# Reviewing a minibinder interface on an actinomycete acyl carrier protein

The binder covers a helical face of an acyl carrier protein from Actinomycetes, along with the neighboring loops. Valine, leucine and alanine side chains make the middle of this surface hydrophobic, with an exposed serine at one end and charged residues around the rim. Every structure and outcome here is computed, with binding judged from a predicted interface and never measured.

Target sequence: MITEHSAGIIAALEDIYAEIKHVRRELNPSDHIVRDLDIDSLAAVELVVALERRFGLDLLGDGRAAGAQTVGDLVALLREAGA

Starting design, a 94-residue minibinder: EKSERELLKEFRKLVKDVIRAFASGEDSEEAEELLEEFRELLKDPRIRRIANFAAAFIDKRIEEKREEEGEDEEVDIEELEALLDLLFEAIESQ

Folding the sequences together gives this model.
Amino acid sequence: MITEHSAGIIAALEDIYAEIKHVRRELNPSDHIVRDLDIDSLAAVELVVALERRFGLDLLGDGRAAGAQTVGDLVALLREAGA
Amino acid sequence: EKSERELLKEFRKLVKDVIRAFASGEDSEEAEELLEEFRELLKDPRIRRIANFAAAFIDKRIEEKREEEGEDEEVDIEELEALLDLLFEAIESQ
């Protein structure tokens, strides 16, 4: 159950990543958002906005989203925010 | 009624145009005009949320790159700092 919840969040991240980067890949908790996923500041905005719409959350105003470094950081943030 | 998707496209295009104008190294009427358009766009609260996040994201990435230090990364940091300064100034001028 807890594992399925995180898997659901990662699946959503993979879908959104594919929309932004136009390639599909698996996202692992250890993947670095900038270095491994090649997400710049504008792509990061697109990612967070898409997550807000998908989960009905206020992430742009949460300060913690800007500091997330890895996919795992994003998953933890989303779980704590109520995804 | 503009969707957030349309707003993001406008924001992205304008930010890139501003960066390009300032990278040319000229105090041109084009650069000043683009900054004015950027300030007008920032009057929309949804755009301000986006710009604030972008500024915070850039600031965190600058801190990370300075800790890792390399000459190629130093060039990237200068571009990020320029973008951050432009975003910060535009946000404050509201």

The binder meets this face mainly through helices 1 and 3. All mutations are in the binder, and each mutant is made from and compared with the working design, the best one so far.

## Helix 3 and the loop beyond it

Glu68Gln leaves predicted binding about the same. The glutamate, in the loop after helix 3, forms a salt bridge with target Arg35, which the neutral glutamine only grazes. Binder Arg61 also loses its packing on target Val34. The salt bridge seems dispensable, perhaps because water competes for charges at the rim. The working design keeps Glu68.

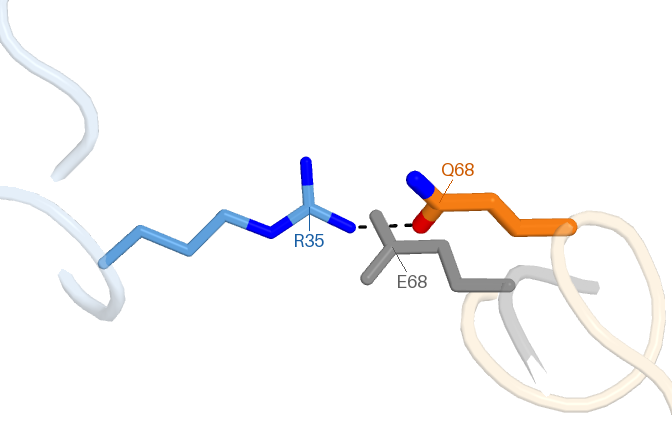
Glu68Gln beside target Arg35, with the old side chain in gray, the new one in orange and target residues in blue. In every panel, a dashed line is a polar contact in that particular model; the description keeps to bonds found in a majority of the models.

Phe57His ranks level with the working design and is not kept. On helix 3, the phenylalanine lies against target Asp40, Ser41 and Ala44. Histidine gives up Asp40, adds packing on Ala66 and hydrogen-bonds to Ser41, while binder Arg61 loses its hydrogen bond to the target's Ala66 backbone. The gains and losses may cancel.

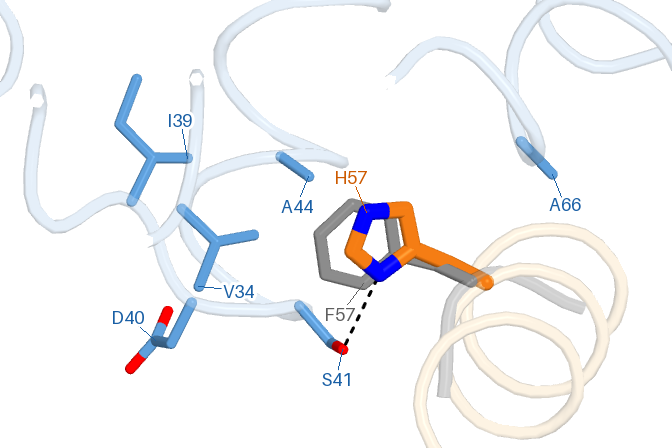
Phe57His among target Asp40, Ser41, Ala44 and Ala66.

## Helix 1 and the flanks of the patch

With Glu4Ala, predicted binding is weaker, so the glutamate stays. Near the start of helix 1, it rests on target Val49 and pairs with target Arg53, despite the like charge of target Glu52 nearby. The mutant cannot be placed on the target with confidence. Alanine has neither the reach nor the charge for those contacts, and either loss could matter.

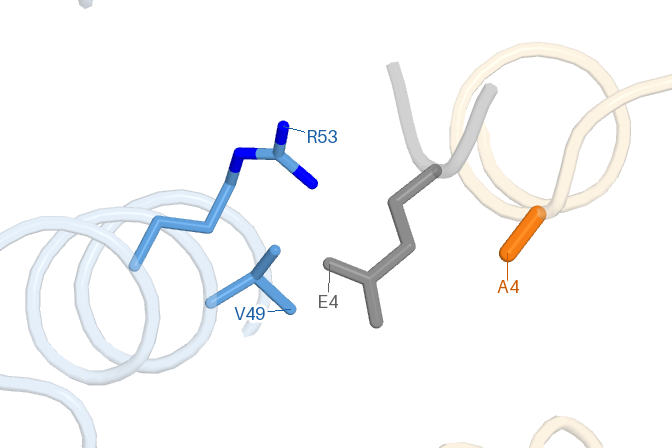
Glu4Ala laid onto the earlier design's pose, near target Val49 and Arg53.

Lys16Ala makes no real difference to the ranking. This helix 1 lysine leans on target Leu42, whereas alanine holds no steady contact. Binder Phe11 and Arg12 also cover that leucine, which may make the lysine redundant. The mutation is not carried forward.

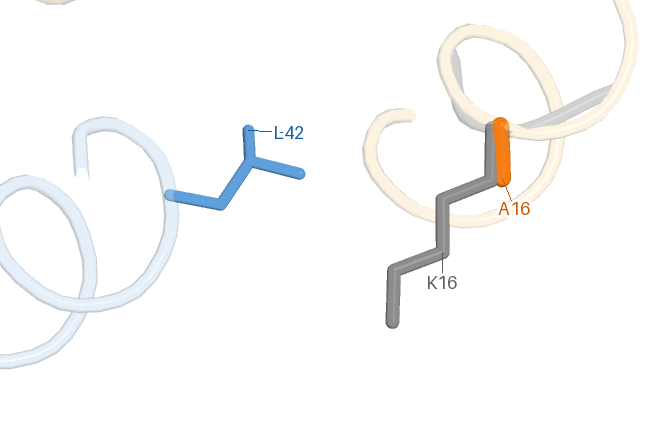
Lys16Ala next to target Leu42.

Glu4Arg + Phe57Asp + Lys60Gln + Leu83Val ranks far lower and is dropped. No reliable pose emerges, so only the old contacts are known. Arg4 would put a positive charge near target Arg53, and Asp57 would replace a packing ring with a negative charge near target Asp40. The replaced Lys60, on helix 3, packs on target Gly67, while Leu83, on helix 4, only brushes target Ser41. Charge repulsion is a plausible cause, but no single mutation can be blamed.

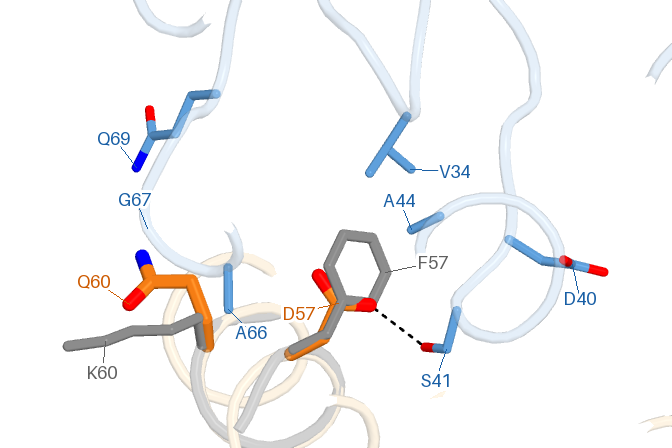
Phe57Asp and Lys60Gln, with target Asp40, Ser41, Ala44 and Gly67 among the residues drawn.

## The middle of helix 3

Ile58Val leaves predicted affinity essentially unchanged. Isoleucine packs on target Ser41, and the shorter valine hardly reaches it, so this direct contact appears to contribute little. Ile58 is retained.

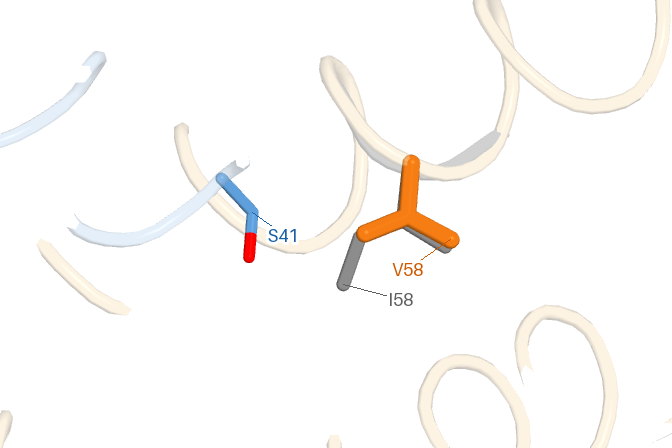
Ile58Val beside target Ser41.

Ala56Lys is computed to be neutral and is also set aside. Both side chains only skim target Ala66, suggesting that the extra length and charge point away from the interface. Elsewhere, binder Phe57 picks up target Val34, and binder Glu64 loses its hydrogen bond to target Gln69.

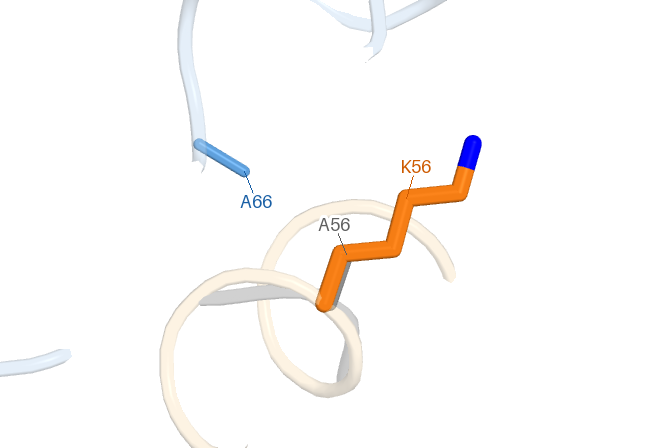
Ala56Lys near target Ala66.

Ala54Gln makes predicted binding much stronger. Alanine scarcely touches target Val45, whereas glutamine packs on both Val45 and Ser41 and hydrogen-bonds to the serine. It probably fills an empty space where the hydrophobic surface turns polar, with its methylene groups suiting the valine and its amide suiting the hydroxyl. This mutant becomes the working design.

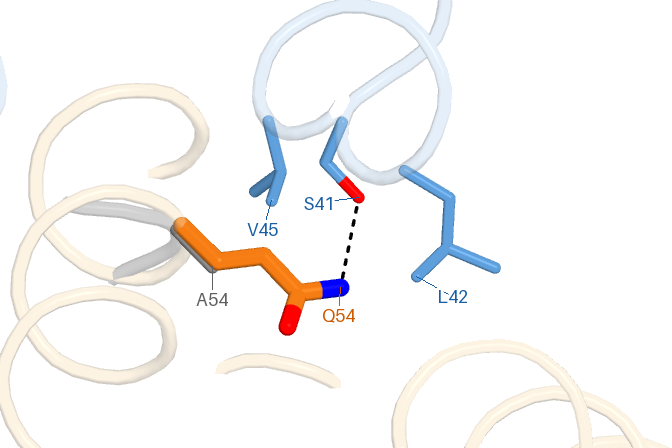
Ala54Gln with target Ser41, Leu42 and Val45.

Predicted affinity falls sharply with Phe53Leu, which is rejected. The binder's phenylalanine sits in a hydrophobic pocket formed by target Ala44, Val45, Val48, Leu60, Ala65 and Ala66. With leucine, the pose becomes uncertain. Hydrophobicity alone seems insufficient, as a shorter, branched side chain probably cannot span the pocket the way a flat ring does.

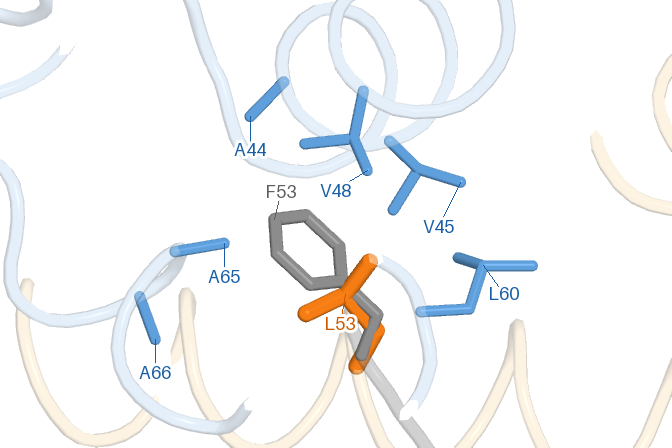
Phe53Leu among target Ala44, Val45, Val48, Leu60, Ala65 and Ala66.

Ile50Phe ranks higher. In the working design, the isoleucine touches target Val45 and Val49. Phenylalanine keeps both and extends to target Leu60, which likely buries more of the nonpolar surface. Phe50 joins Gln54 in the working design.

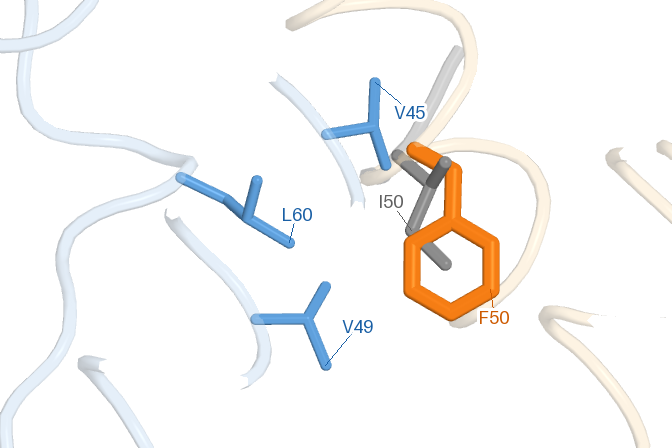
Ile50Phe against target Val45, Val49 and Leu60.

## Along helix 3 to the target's Ala66 and Val34

Asn52Arg does not move the ranking and is not adopted. Neither side chain at this helix 3 position makes lasting contact with the target, so the added charge has no evident partner.

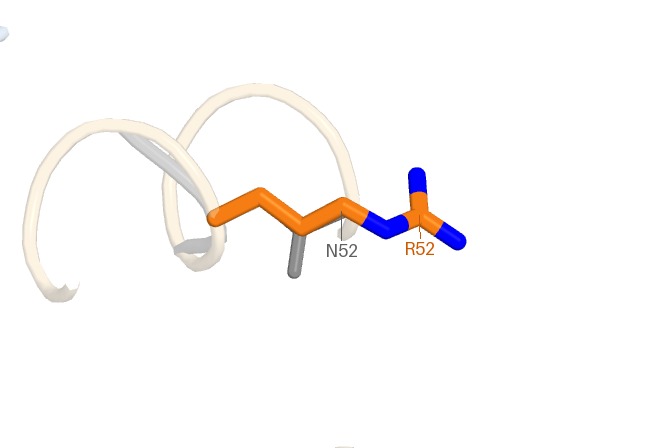
Asn52Arg, with no target residue close enough to be drawn.

For Ile58Ser, predicted binding is far weaker. Serine only grazes target Ser41, where isoleucine packs, and binder Lys60 loses contact with target Ala66. Valine also gives up that Ser41 packing, without penalty, so the contacts do not explain the size of the drop. A hydrophobic side chain here may support the binder's own fold or the neighboring Gln54, which the valine mutant lacks. Ile58 stays.

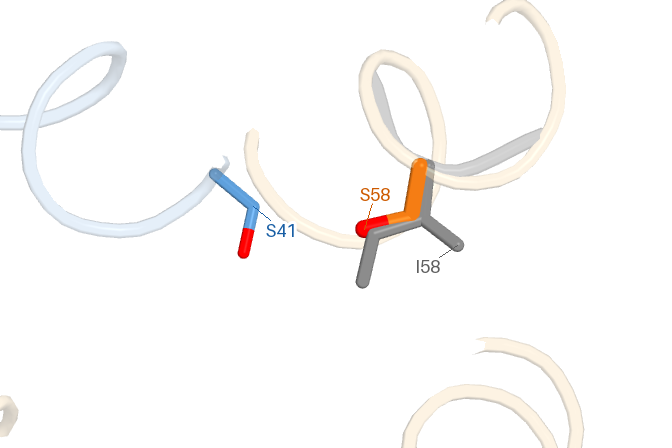
Ile58Ser beside target Ser41.

Glu26Pro + Lys60Asn + Arg61Leu + Asp76Glu is computed to be favorable and becomes the working design. Binder positions 26, in a loop, and 76, on helix 4, have no steady target contact before or after. On helix 3, Lys60 packs on target Ala66 and Gly67, and Arg61 hydrogen-bonds to the Ala66 backbone. In the mutant, Asn60 takes over that hydrogen bond while still touching Gly67, freeing position 61 for a leucine that packs on target Val34.

Binder Phe57 also gains packing on target Ala66, and binder Glu64 switches its hydrogen bond from target Gln69 to His32. Matching an amide to the backbone and a leucine to the valine makes chemical sense, but the gain belongs to the set as a whole.

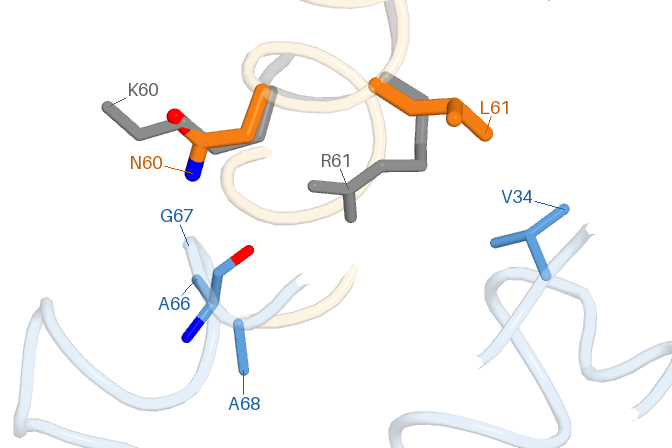
Lys60Asn and Arg61Leu near target Val34, Ala66, Gly67 and Ala68.

## Around the target's Leu60 and Leu42

Phe53Met ranks worse, and the phenylalanine is kept. Methionine reaches most of the same pocket but loses target Ala44, and binder Phe57 slips off target Ala66. Together with the leucine mutant, this suggests that the pocket prefers the breadth and rigidity of an aromatic ring.

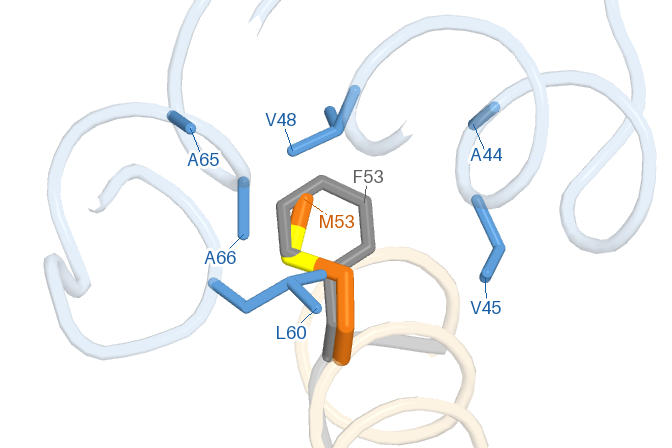
Phe53Met among target Ala44, Val45, Val48, Leu60, Ala65 and Ala66.

Arg49Leu is computed to be strongly unfavorable and is discarded. Early in helix 3, the arginine forms salt bridges with target Glu52 and Asp58 while lying against target Leu60. The mutant has no dependable pose. Leucine could offer packing but cannot pair with the acids, so the loss of positive charge is the likely cause.

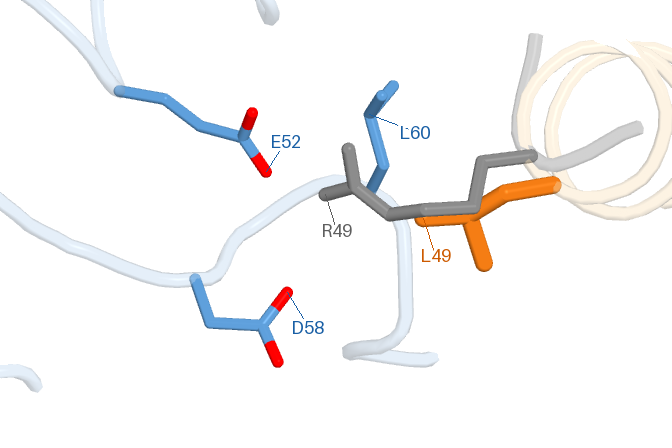
Arg49Leu laid onto the earlier design's pose, near target Glu52, Asp58 and Leu60.

With Arg48Gln, predicted binding holds steady. Although it is next to Arg49 on helix 3, this position has no consistent target contact with either side chain. A salt bridge appears between binder Glu64 and target Arg35 without a net benefit, and the working design is unchanged.

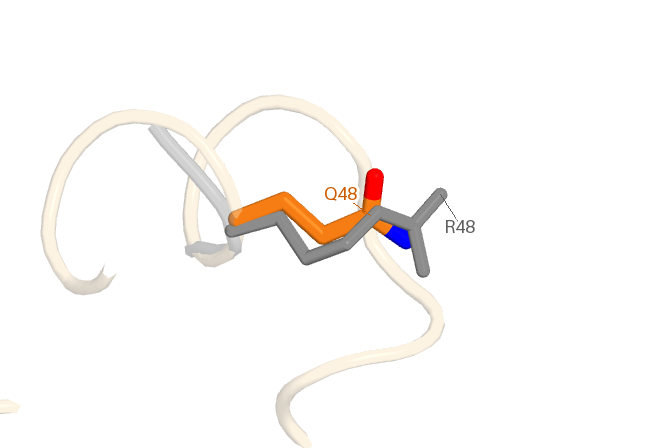
Arg48Gln, with no target residue near enough to be shown.

Phe11Tyr ranks about the same and is not taken up. On helix 1, either ring packs on target Leu42, and the added hydroxyl finds no partner on the target.

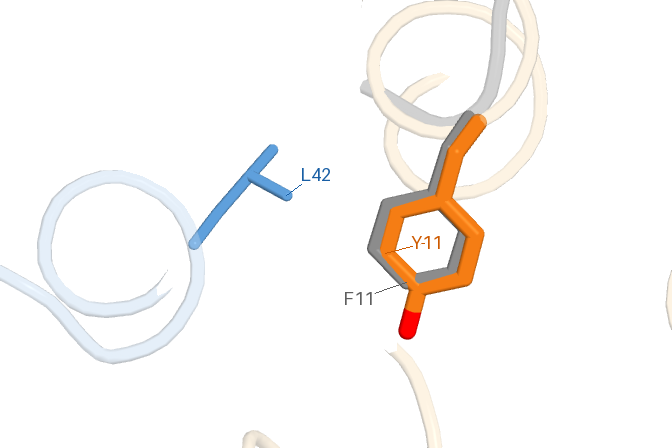
Phe11Tyr against target Leu42.

## The whole interface

The best design carries Glu26Pro + Ile50Phe + Ala54Gln + Lys60Asn + Arg61Leu + Asp76Glu. It ranks far higher than the starting design, and its interface is predicted with confidence.

Final design: EKSERELLKEFRKLVKDVIRAFASGPDSEEAEELLEEFRELLKDPRIRRFANFQAAFIDNLIEEKREEEGEDEEVEIEELEALLDLLFEAIESQ

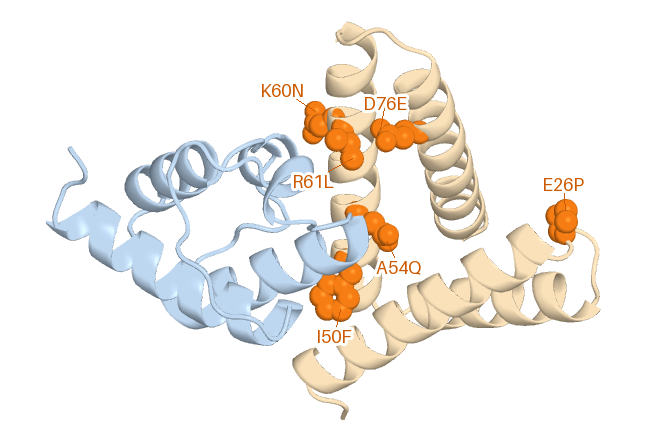
The final complex, with the target in pale blue, the binder in pale orange and side chains that differ from the start as orange spheres.

The predictions favor an interface built on binder helix 3. Phe53 fills the pocket around target Val48, and Phe50 extends the aromatic cover across target Val45, Val49 and Leu60. Polar partners flank this core, with binder Gln54 bonding to target Ser41 and binder Arg49 pairing with target Glu52 and Asp58. Binder Asn60 at the target's Ala66 backbone and Leu61 on its Val34 are supported only as part of a combination.

On helix 1, the predictions prefer Glu4 to alanine, although its salt bridge to target Arg53 is absent from the final model. They tolerate tyrosine at binder position 11, alanine at 16, histidine at 57 and glutamine at 68, and gain nothing from the mutations tried at 48, 52 and 56. They disfavor leucine or methionine at 53, leucine in place of the positive charge at 49, and serine at 58, where a branched hydrophobic side chain is the safer choice.